Client: The target is a DUF501 domain-containing protein from Jonquetella, possibly a single domain of it, and the binder is a nanobody.

Target sequence: MRGPFLGGRSVGSACRRIVEGQMASRRFNERALIGVGSYCSWGYPQVIVCRPLVGARPFPTSFWLTCPWLVKQCGCLESAGGVGQLEAFLADRGAQWRDYQRRYAAFRLSLLLPHQEAFLRRFCRPLWISIAKRGVGGLRTTELPSVKCLHLQVGAWLGMGEHPAQSWLSDSIGPIDCPDRACSRFEENVF

Starting nanobody: QVQLVETGGGLVQAGGSLRLSCATSGFIDNINTSGWYRQAPGKERELVASIARVGSTTYADSVKGRFTISRDNAKNTISLEMNSLKPDDTAVYYCNIITPGFEPTLNWGQGTQVTVSS

Backbone model:
């Protein structure tokens, strides 16, 4: 488990600038960003770690895929029917899937500050249940395998370091690093 | 904080083999990715091979089929097996370890010289 995500610490400005570049075409609340769950081999953010709660709004996605190359690869696989293929692969792995959802939810819960958890448990039970009991993409931990998109599953895979369909993901995605150090374009150029 | 020590470099004839090893000075239990990089005189440092926590590997096109990266988590080591070496492989080779967090932990050692004679 990644201890450095506890407390009020956040990423530095250089890392934040790169993530902002990666996410420029998408609505993303920068206040949700805690840190980086996976870096690519070039040293750029690949998957970010997000707060489970910003204001009163839950974020069930704790690991958000930000590498533009991997986002494109996921989109290509989705267009080729990858969501259905992954669901078919998981169909006989229900126990592993449910356990994974519980471990994902436990990770998300560990990102709450103690006073936030205490407040939610006492005064906002439905929101606490959403944060504590829901899996990847907000799925209930008792549900049959269901995949909203490959971006969520790849983000979880790389962030958690494992996935019940990791052999399928590895075979289908192939390399997880872009060939050309593409994120260097988001580095600030002073001159 | 954590020091990286590269070993296994040396002088070898073209077509030969070398095995590089990278050890860490302390325990690291949350390695995101590990890699070998090289820098020839007058050139920028380039990625040679990497292995991710999830097991995915990446190789530079110039070394595919000739080099193999591996990781032994019990020994806390990362290795690069280099076969069919060419004079163009001559460089200082560095290992690097990246961990999750607020900044990448790009730890560079002193490197190990690999020289391939024709």
């Amino acid at each position: 488990m990644r201890g450095p995500f506890l407390g009020g610490r956040s990423v530095g400005s250089a890392c934040r600038r790169i993530v902002e570049g990666q996410m420029a075409s998408r609505r993303f609340n920068e206040r949700a960003l805690i840190g980086v769950g996976s870096y690519c081999s070039w040293g750029y953010p690949q998957v970010i770690v997000c707060r489970p709660l910003v204001g009163a709004r839950p974020f069930p996605t704790s690991f958000w895929l930000t590498c533009p190359w991997l986002v494109k690869q996921c989109g290509c696989l989705e267009s080729a029917g990858g969501v259905g293929q992954l669901e078919a692969f998981l169909a006989d792995r229900g126990a592993q899937w449910r356990d994974y959802q519980r471990r994902y939810a436990a990770f998300r819960l560990s990102l709450l500050l103690p006073h936030q958890e205490a407040f939610l448990r006492r005064f906002c039970r439905p929101l606490w249940i959403s944060i504590a009991k829901r899996g990847v993409g907000g799925l209930r931990t008792t549900e049959l395998p269901s995949v909203k998109c490959l971006h969520l599953q790849v983000g979880a895979w790389l962030g958690m370091g494992e996935h019940p369909a990791q052999s399928w993901l590895s075979d289908s995605i192939g390399p997880i690093d872009c060939p050309d150090r593409a994120c260097s374009r988001f580095e600030e150029n002073v001159f | 904080q954590v020091q990286l020590v590269e070993t296994g470099g040396g002088l070898v004839q073209a077509g030969g083999s070398l095995r590089l090893s990278c050890a860490t000075s302390g325990f690291i239990d949350n390695i995101n990715t590990s890699g070998w990089y090289r820098q020839a005189p007058g050139k920028e440092r380039e990625l040679v091979a990497s292995i991710a926590r999830v097991g995915s590997t990446t190789y530079a096109d110039s070394v595919k089929g000739r080099f193999t990266i591996s990781r032994d988590n019990a020994k806390n080591t990362i290795s690069l097996e280099m076969n069919s070496l060419k004079p163009d492989d001559t460089a200082v080779y560095y290992c690097n370890i990246i961990t999750p967090g607020f900044e990448p932990t790009l730890n560079w050692g002193q490197g190990t010289q690999v020289t391939v004679s024709s």

Where is the site?

Consultant: It centres on the target's Ile34–Ser41 strand and loop, flanked by its N-terminal loop, the Trp157–Gly161 helix end, and Ile176 and Asp177. Nanobody numbering is sequential. Every structure and binding effect here is computed, and none is measured.

Client: The baseline is the best design so far. How does a candidate with p.Thr33Arg and p.Glu103Asp compare?

Consultant: It outperforms the start in silico and becomes the baseline. In CDR1, Thr33 only grazes target Tyr39, Cys40 and Ser41. Arg33 lies against them, hydrogen-bonds to the Tyr39 backbone and forms a salt bridge with Asp177. In CDR3, residue 103 trades a hydrogen bond with target Tyr39 for one to the Gly12 backbone. Arginine's reach and charge probably help, though neither mutation is isolated.

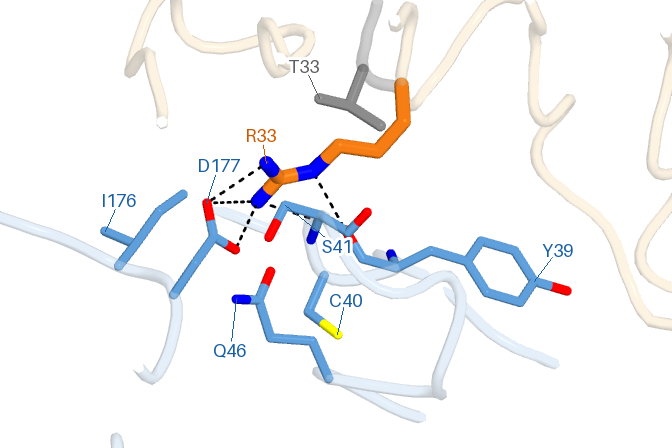
The p.Thr33Arg mutation near target Tyr39, Ser41 and Asp177, with the old side chain gray, the new one orange and target residues blue. Throughout, dashed lines are the polar contacts of just the one model drawn; the text follows the consensus of the predictions, so the two can differ.

Client: What about p.Gly101Leu with p.Leu106Val?

Consultant: The modelled interaction is essentially unchanged, so the baseline stays. CDR3's Leu101 keeps glycine's backbone hydrogen bond with target Val36 and adds packing on Gly37, while neither residue at 106 makes steady contact. Losing the Asp103 bond to target Gly12 may offset the gain.

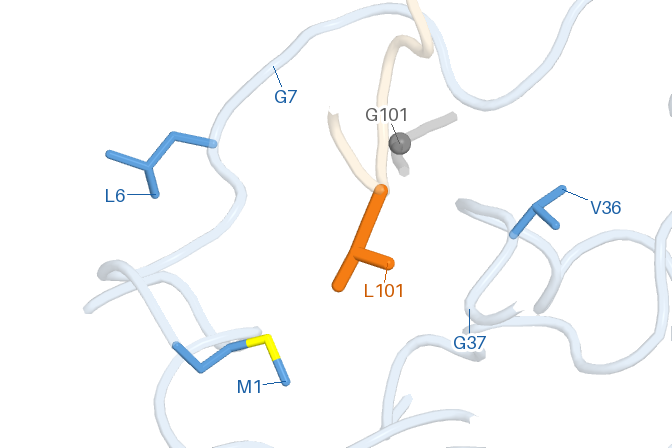
The p.Gly101Leu mutation beside target Val36 and Gly37.

Client: And p.Ser50Arg, p.Ala52Pro and p.Asp103Glu?

Consultant: This candidate underperforms badly in silico, with no reliable placement on the target. In the baseline's CDR2, Ser50 rests against target Ser41 and Ala52 brushes Ile176. Arginine might crowd that space, or proline distort the loop, but the cause is unresolved.

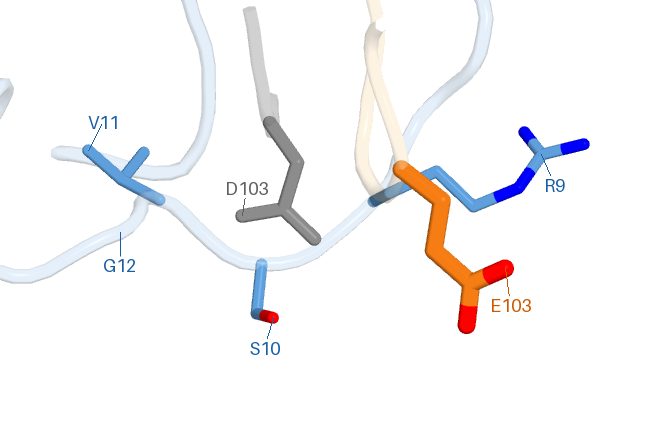
The p.Asp103Glu mutation overlaid on the baseline pose, near target Arg9 and Gly12.

Client: How do p.Val54Ala and p.Asp103Tyr fare?

Consultant: The modelled interaction gets much weaker. CDR2's Val54 nestles against target Trp157, Leu158 and Gly161, whereas Ala54, in a different binding pose, only skims Ser170. Tyr103 leans on target Arg9 instead of bonding to Gly12. Alanine may be too small for the hydrophobic patch.

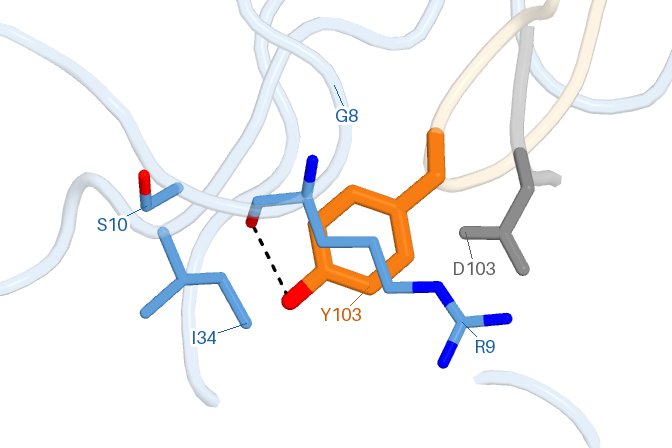
The p.Asp103Tyr mutation near target Arg9 and Ser10, with the old binder overlaid on the new pose.

Client: Take p.Asn32Arg, p.Asp103Gly and p.Pro104Phe.

Consultant: Together they underperform by a wide margin in silico. CDR1's Asn32 touches target Ser38 and hydrogen-bonds to the Tyr39 backbone; Arg32 engages Gly37 instead. Gly103 and Phe104 make no lasting contact, giving up the bond to target Gly12 and proline's packing on Cys15 and Tyr39. Any of these losses could matter.

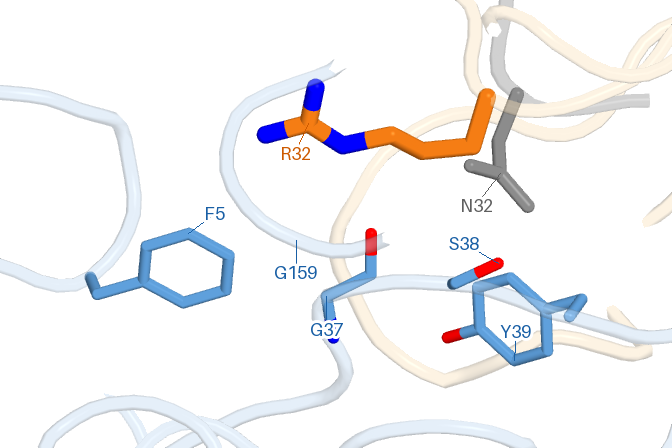
The p.Asn32Arg mutation beside target Gly37, Ser38 and Tyr39.

Client: What happens with p.Thr58Gln and p.Pro104Ala?

Consultant: The modelled interaction holds about level, and the baseline stands. CDR2's Thr58 hydrogen-bonds to target Asp177, while the longer Gln58 bonds to Ser41 and the Cys178 backbone. Ala104 loses target Cys15 but keeps Tyr39. This looks like an even exchange.

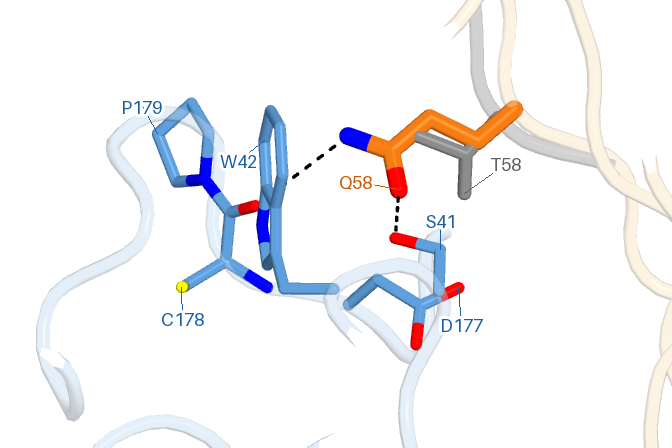
The p.Thr58Gln mutation near target Ser41, Asp177 and Cys178.

Client: And p.Arg53Tyr with p.Ile98Leu?

Consultant: In silico it underperforms severely, and no trustworthy pose emerges. In the baseline, CDR2's Arg53 lies against target Gly161 and CDR3's Ile98 against Tyr39. A rigid ring at 53 or altered branching at 98 may fit poorly, but the two can't be separated.

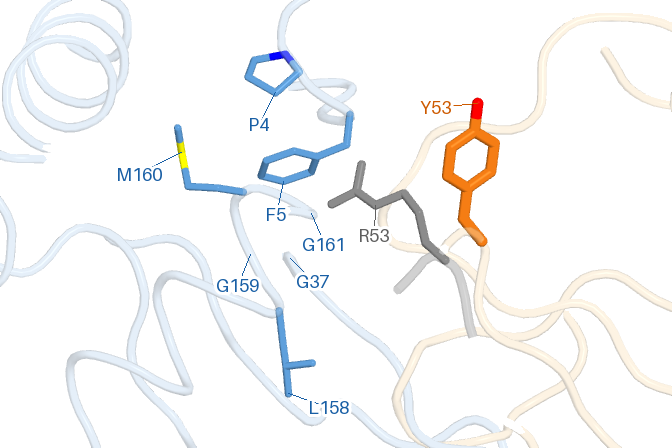
The p.Arg53Tyr mutation overlaid on the baseline pose, near target Leu158 through Gly161.

Client: What do p.Phe102Leu, p.Pro104Leu and p.Leu106Gly do?

Consultant: They make the modelled interaction weaker. CDR3's Phe102 sits against target Arg9, Ser10 and Ile34, but Leu102 merely brushes Tyr39. Leu104 keeps target Tyr39 and loses Cys15, and position 106 stays out of steady contact. The missing aromatic surface is a plausible cause.

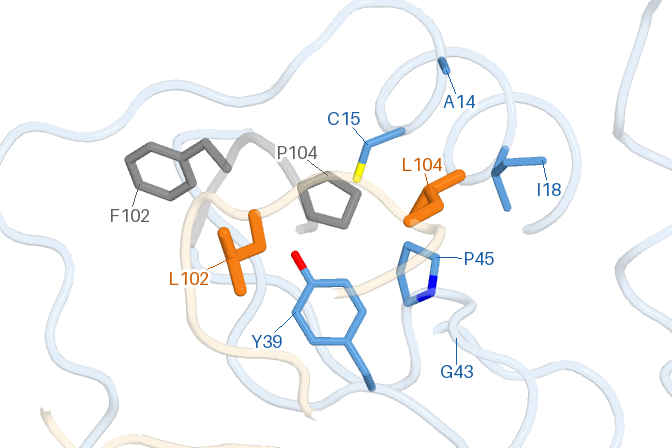
The p.Phe102Leu and p.Pro104Leu mutations near target Cys15 and Tyr39, with the old binder overlaid on the new pose.

Client: How about p.Pro100Ala and p.Asp103Glu?

Consultant: This pair outperforms the baseline in silico and replaces it. CDR3's Pro100 hardly reaches target Phe5 and Tyr39, while Ala100 settles on Gly37. Glu103, the starting residue again, rests on target Arg9 instead of bonding to Gly12. The pose shifts, bringing binder Phe102 onto target Leu111. Removing proline's constraint may let the loop seat better.

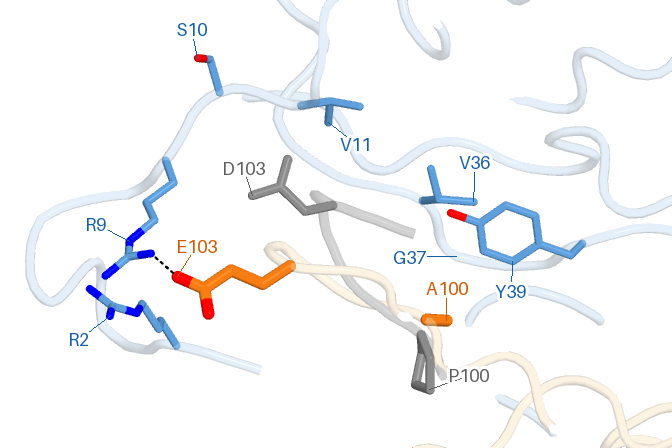
The p.Pro100Ala and p.Asp103Glu mutations near target Arg9, Gly37 and Tyr39.

Client: What of p.Ser50Asp with p.Val54Ala?

Consultant: The modelled interaction gets far weaker, with no credible pose. Aspartate puts a charge where Ser50 meets target Ser41, and alanine trims the side chain covering Trp157 and Leu158. Both positions have featured in earlier poor candidates, so either could be responsible.

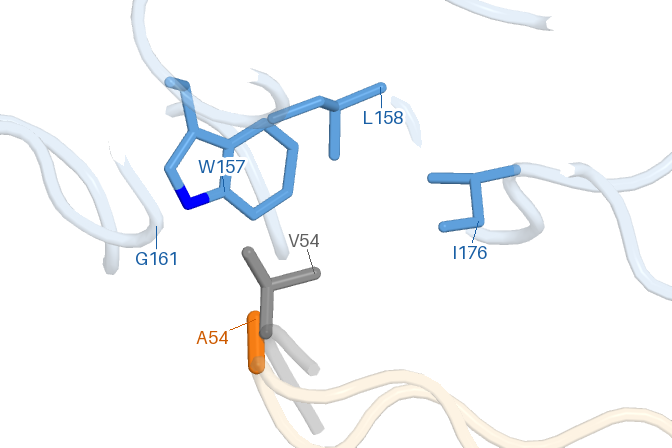
The p.Val54Ala mutation overlaid on the baseline pose, near target Trp157, Leu158 and Gly161.

Client: Consider p.Arg53Lys, p.Ala100Val and p.Gly101Tyr.

Consultant: The modelled interaction gets stronger, making this the baseline. Lys53 stays on target Gly161 but drops arginine's bond to the Met160 backbone. Val100 extends alanine's contact with target Gly37 to Val36 and Tyr39. Tyr101 keeps the backbone bond with target Val36, packs against Gly37 and Phe63, and hydrogen-bonds to the Gly159 backbone. Fuller packing probably helps, with tyrosine offering both a ring and a polar tip, though no mutation earns sole credit.

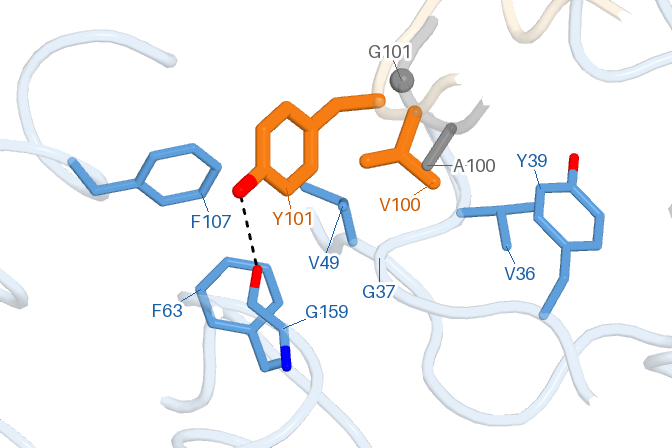
The p.Gly101Tyr and p.Ala100Val mutations near target Val36, Tyr39, Phe63 and Gly159.

Client: And p.Arg33Met with p.Leu106Ala?

Consultant: That candidate underperforms heavily in silico. Met33 retains only target Ser41, losing the Asp177 salt bridge and the Tyr39 backbone bond. Leu106 now touches target Leu6 in the baseline, a contact Ala106 lacks, and the pose moves. Methionine is long but uncharged, which suggests length alone isn't enough at 33.

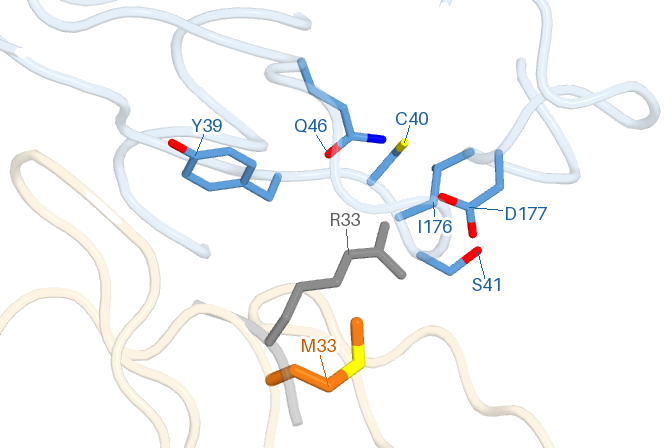
The p.Arg33Met mutation near target Tyr39, Ser41 and Asp177.

Client: What comes of p.Asn32Met and p.Arg33Ile?

Consultant: A much weaker modelled interaction, without a dependable pose. Baseline Asn32 bonds to the backbone of target Gly37 and Tyr39, and Arg33 to Tyr39 and Asp177. Nonpolar side chains can't supply such bonds, which likely explains the drop.

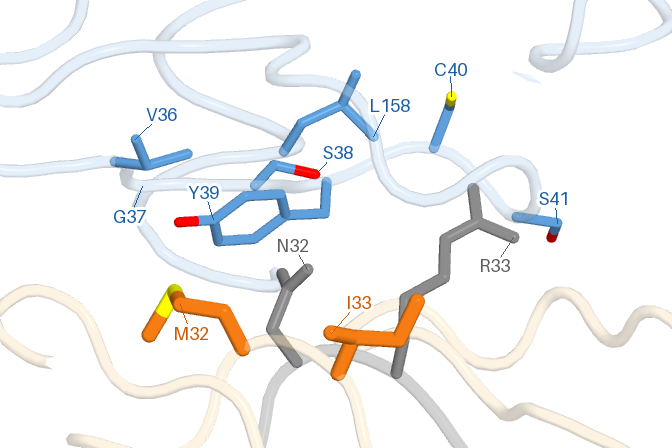
The p.Arg33Ile and p.Asn32Met mutations along target Gly37 through Ser41.

Client: How do p.Val100Ala and p.Tyr101Arg compare?

Consultant: They underperform in silico. The pose shifts, and Ala100 holds only target Tyr39. Arg101 preserves the bonds to target Val36 and Gly159 but exchanges Gly37 and Phe63 for Phe107. Since those bonds survive, poorer packing is the likelier explanation.

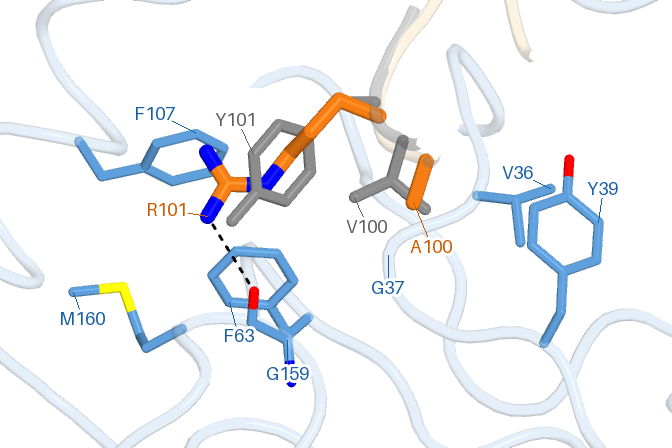
The p.Tyr101Arg and p.Val100Ala mutations near target Val36, Phe63, Phe107 and Gly159.

Client: And p.Ser56Asn with p.Leu106Gly?

Consultant: The modelled interaction gets weaker. CDR2's Asn56 keeps serine's contact with target Ile176 and adds hydrogen bonds to Ser170 and the Gly174 backbone. However, Gly106 loses target Leu6, and in the shifted pose Tyr101 leaves target Phe63 and Phe102 leaves Ile34. The new bonds apparently don't repay the lost packing.

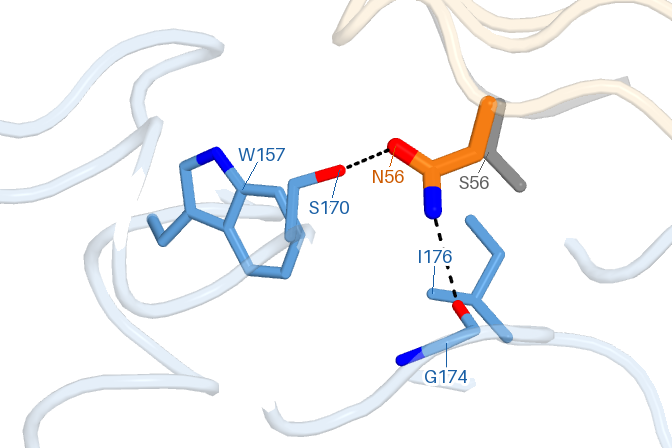
The p.Ser56Asn mutation near target Ser170, Gly174 and Ile176.

Client: Which design comes out best overall?

Consultant: The one carrying p.Thr33Arg, p.Arg53Lys, p.Pro100Val and p.Gly101Tyr relative to the start. It far outperforms the start in silico, with a confidently predicted interface.

Final nanobody: QVQLVETGGGLVQAGGSLRLSCATSGFIDNINRSGWYRQAPGKERELVASIAKVGSTTYADSVKGRFTISRDNAKNTISLEMNSLKPDDTAVYYCNIITVYFEPTLNWGQGTQVTVSS

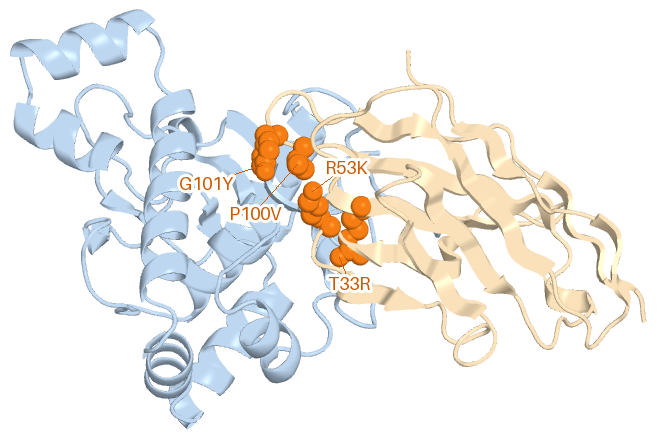
The whole final complex, with the target pale blue, the binder pale orange and side chains that differ from the start as orange spheres.

Client: So what does this target want from a binder?

Consultant: In CDR1, the predictions favor polar side chains: Asn32 bonding to the target backbone at Gly37 and Tyr39, and a long, positive Arg33 reaching Asp177. In CDR2, they favor a small Ser50 against target Ser41, lysine or arginine at 53 against Gly161, and hydrophobic Val54 on Trp157 and Leu158.

In CDR3, they favor close packing: Ile98 and Val100 around target Tyr39, Tyr101 against Phe63 with its backbone bonded to Val36, Phe102 among Ile34, Val49 and Leu111, and Leu106 on Leu6. Position 58 appears to accept threonine or glutamine, and 103 either acidic residue.

They disfavor nonpolar replacements at 32 and 33, charge at 50, tyrosine at 53, and smaller side chains at 54 or 102. Because mutations always come in groups here, each single-position preference remains an inference.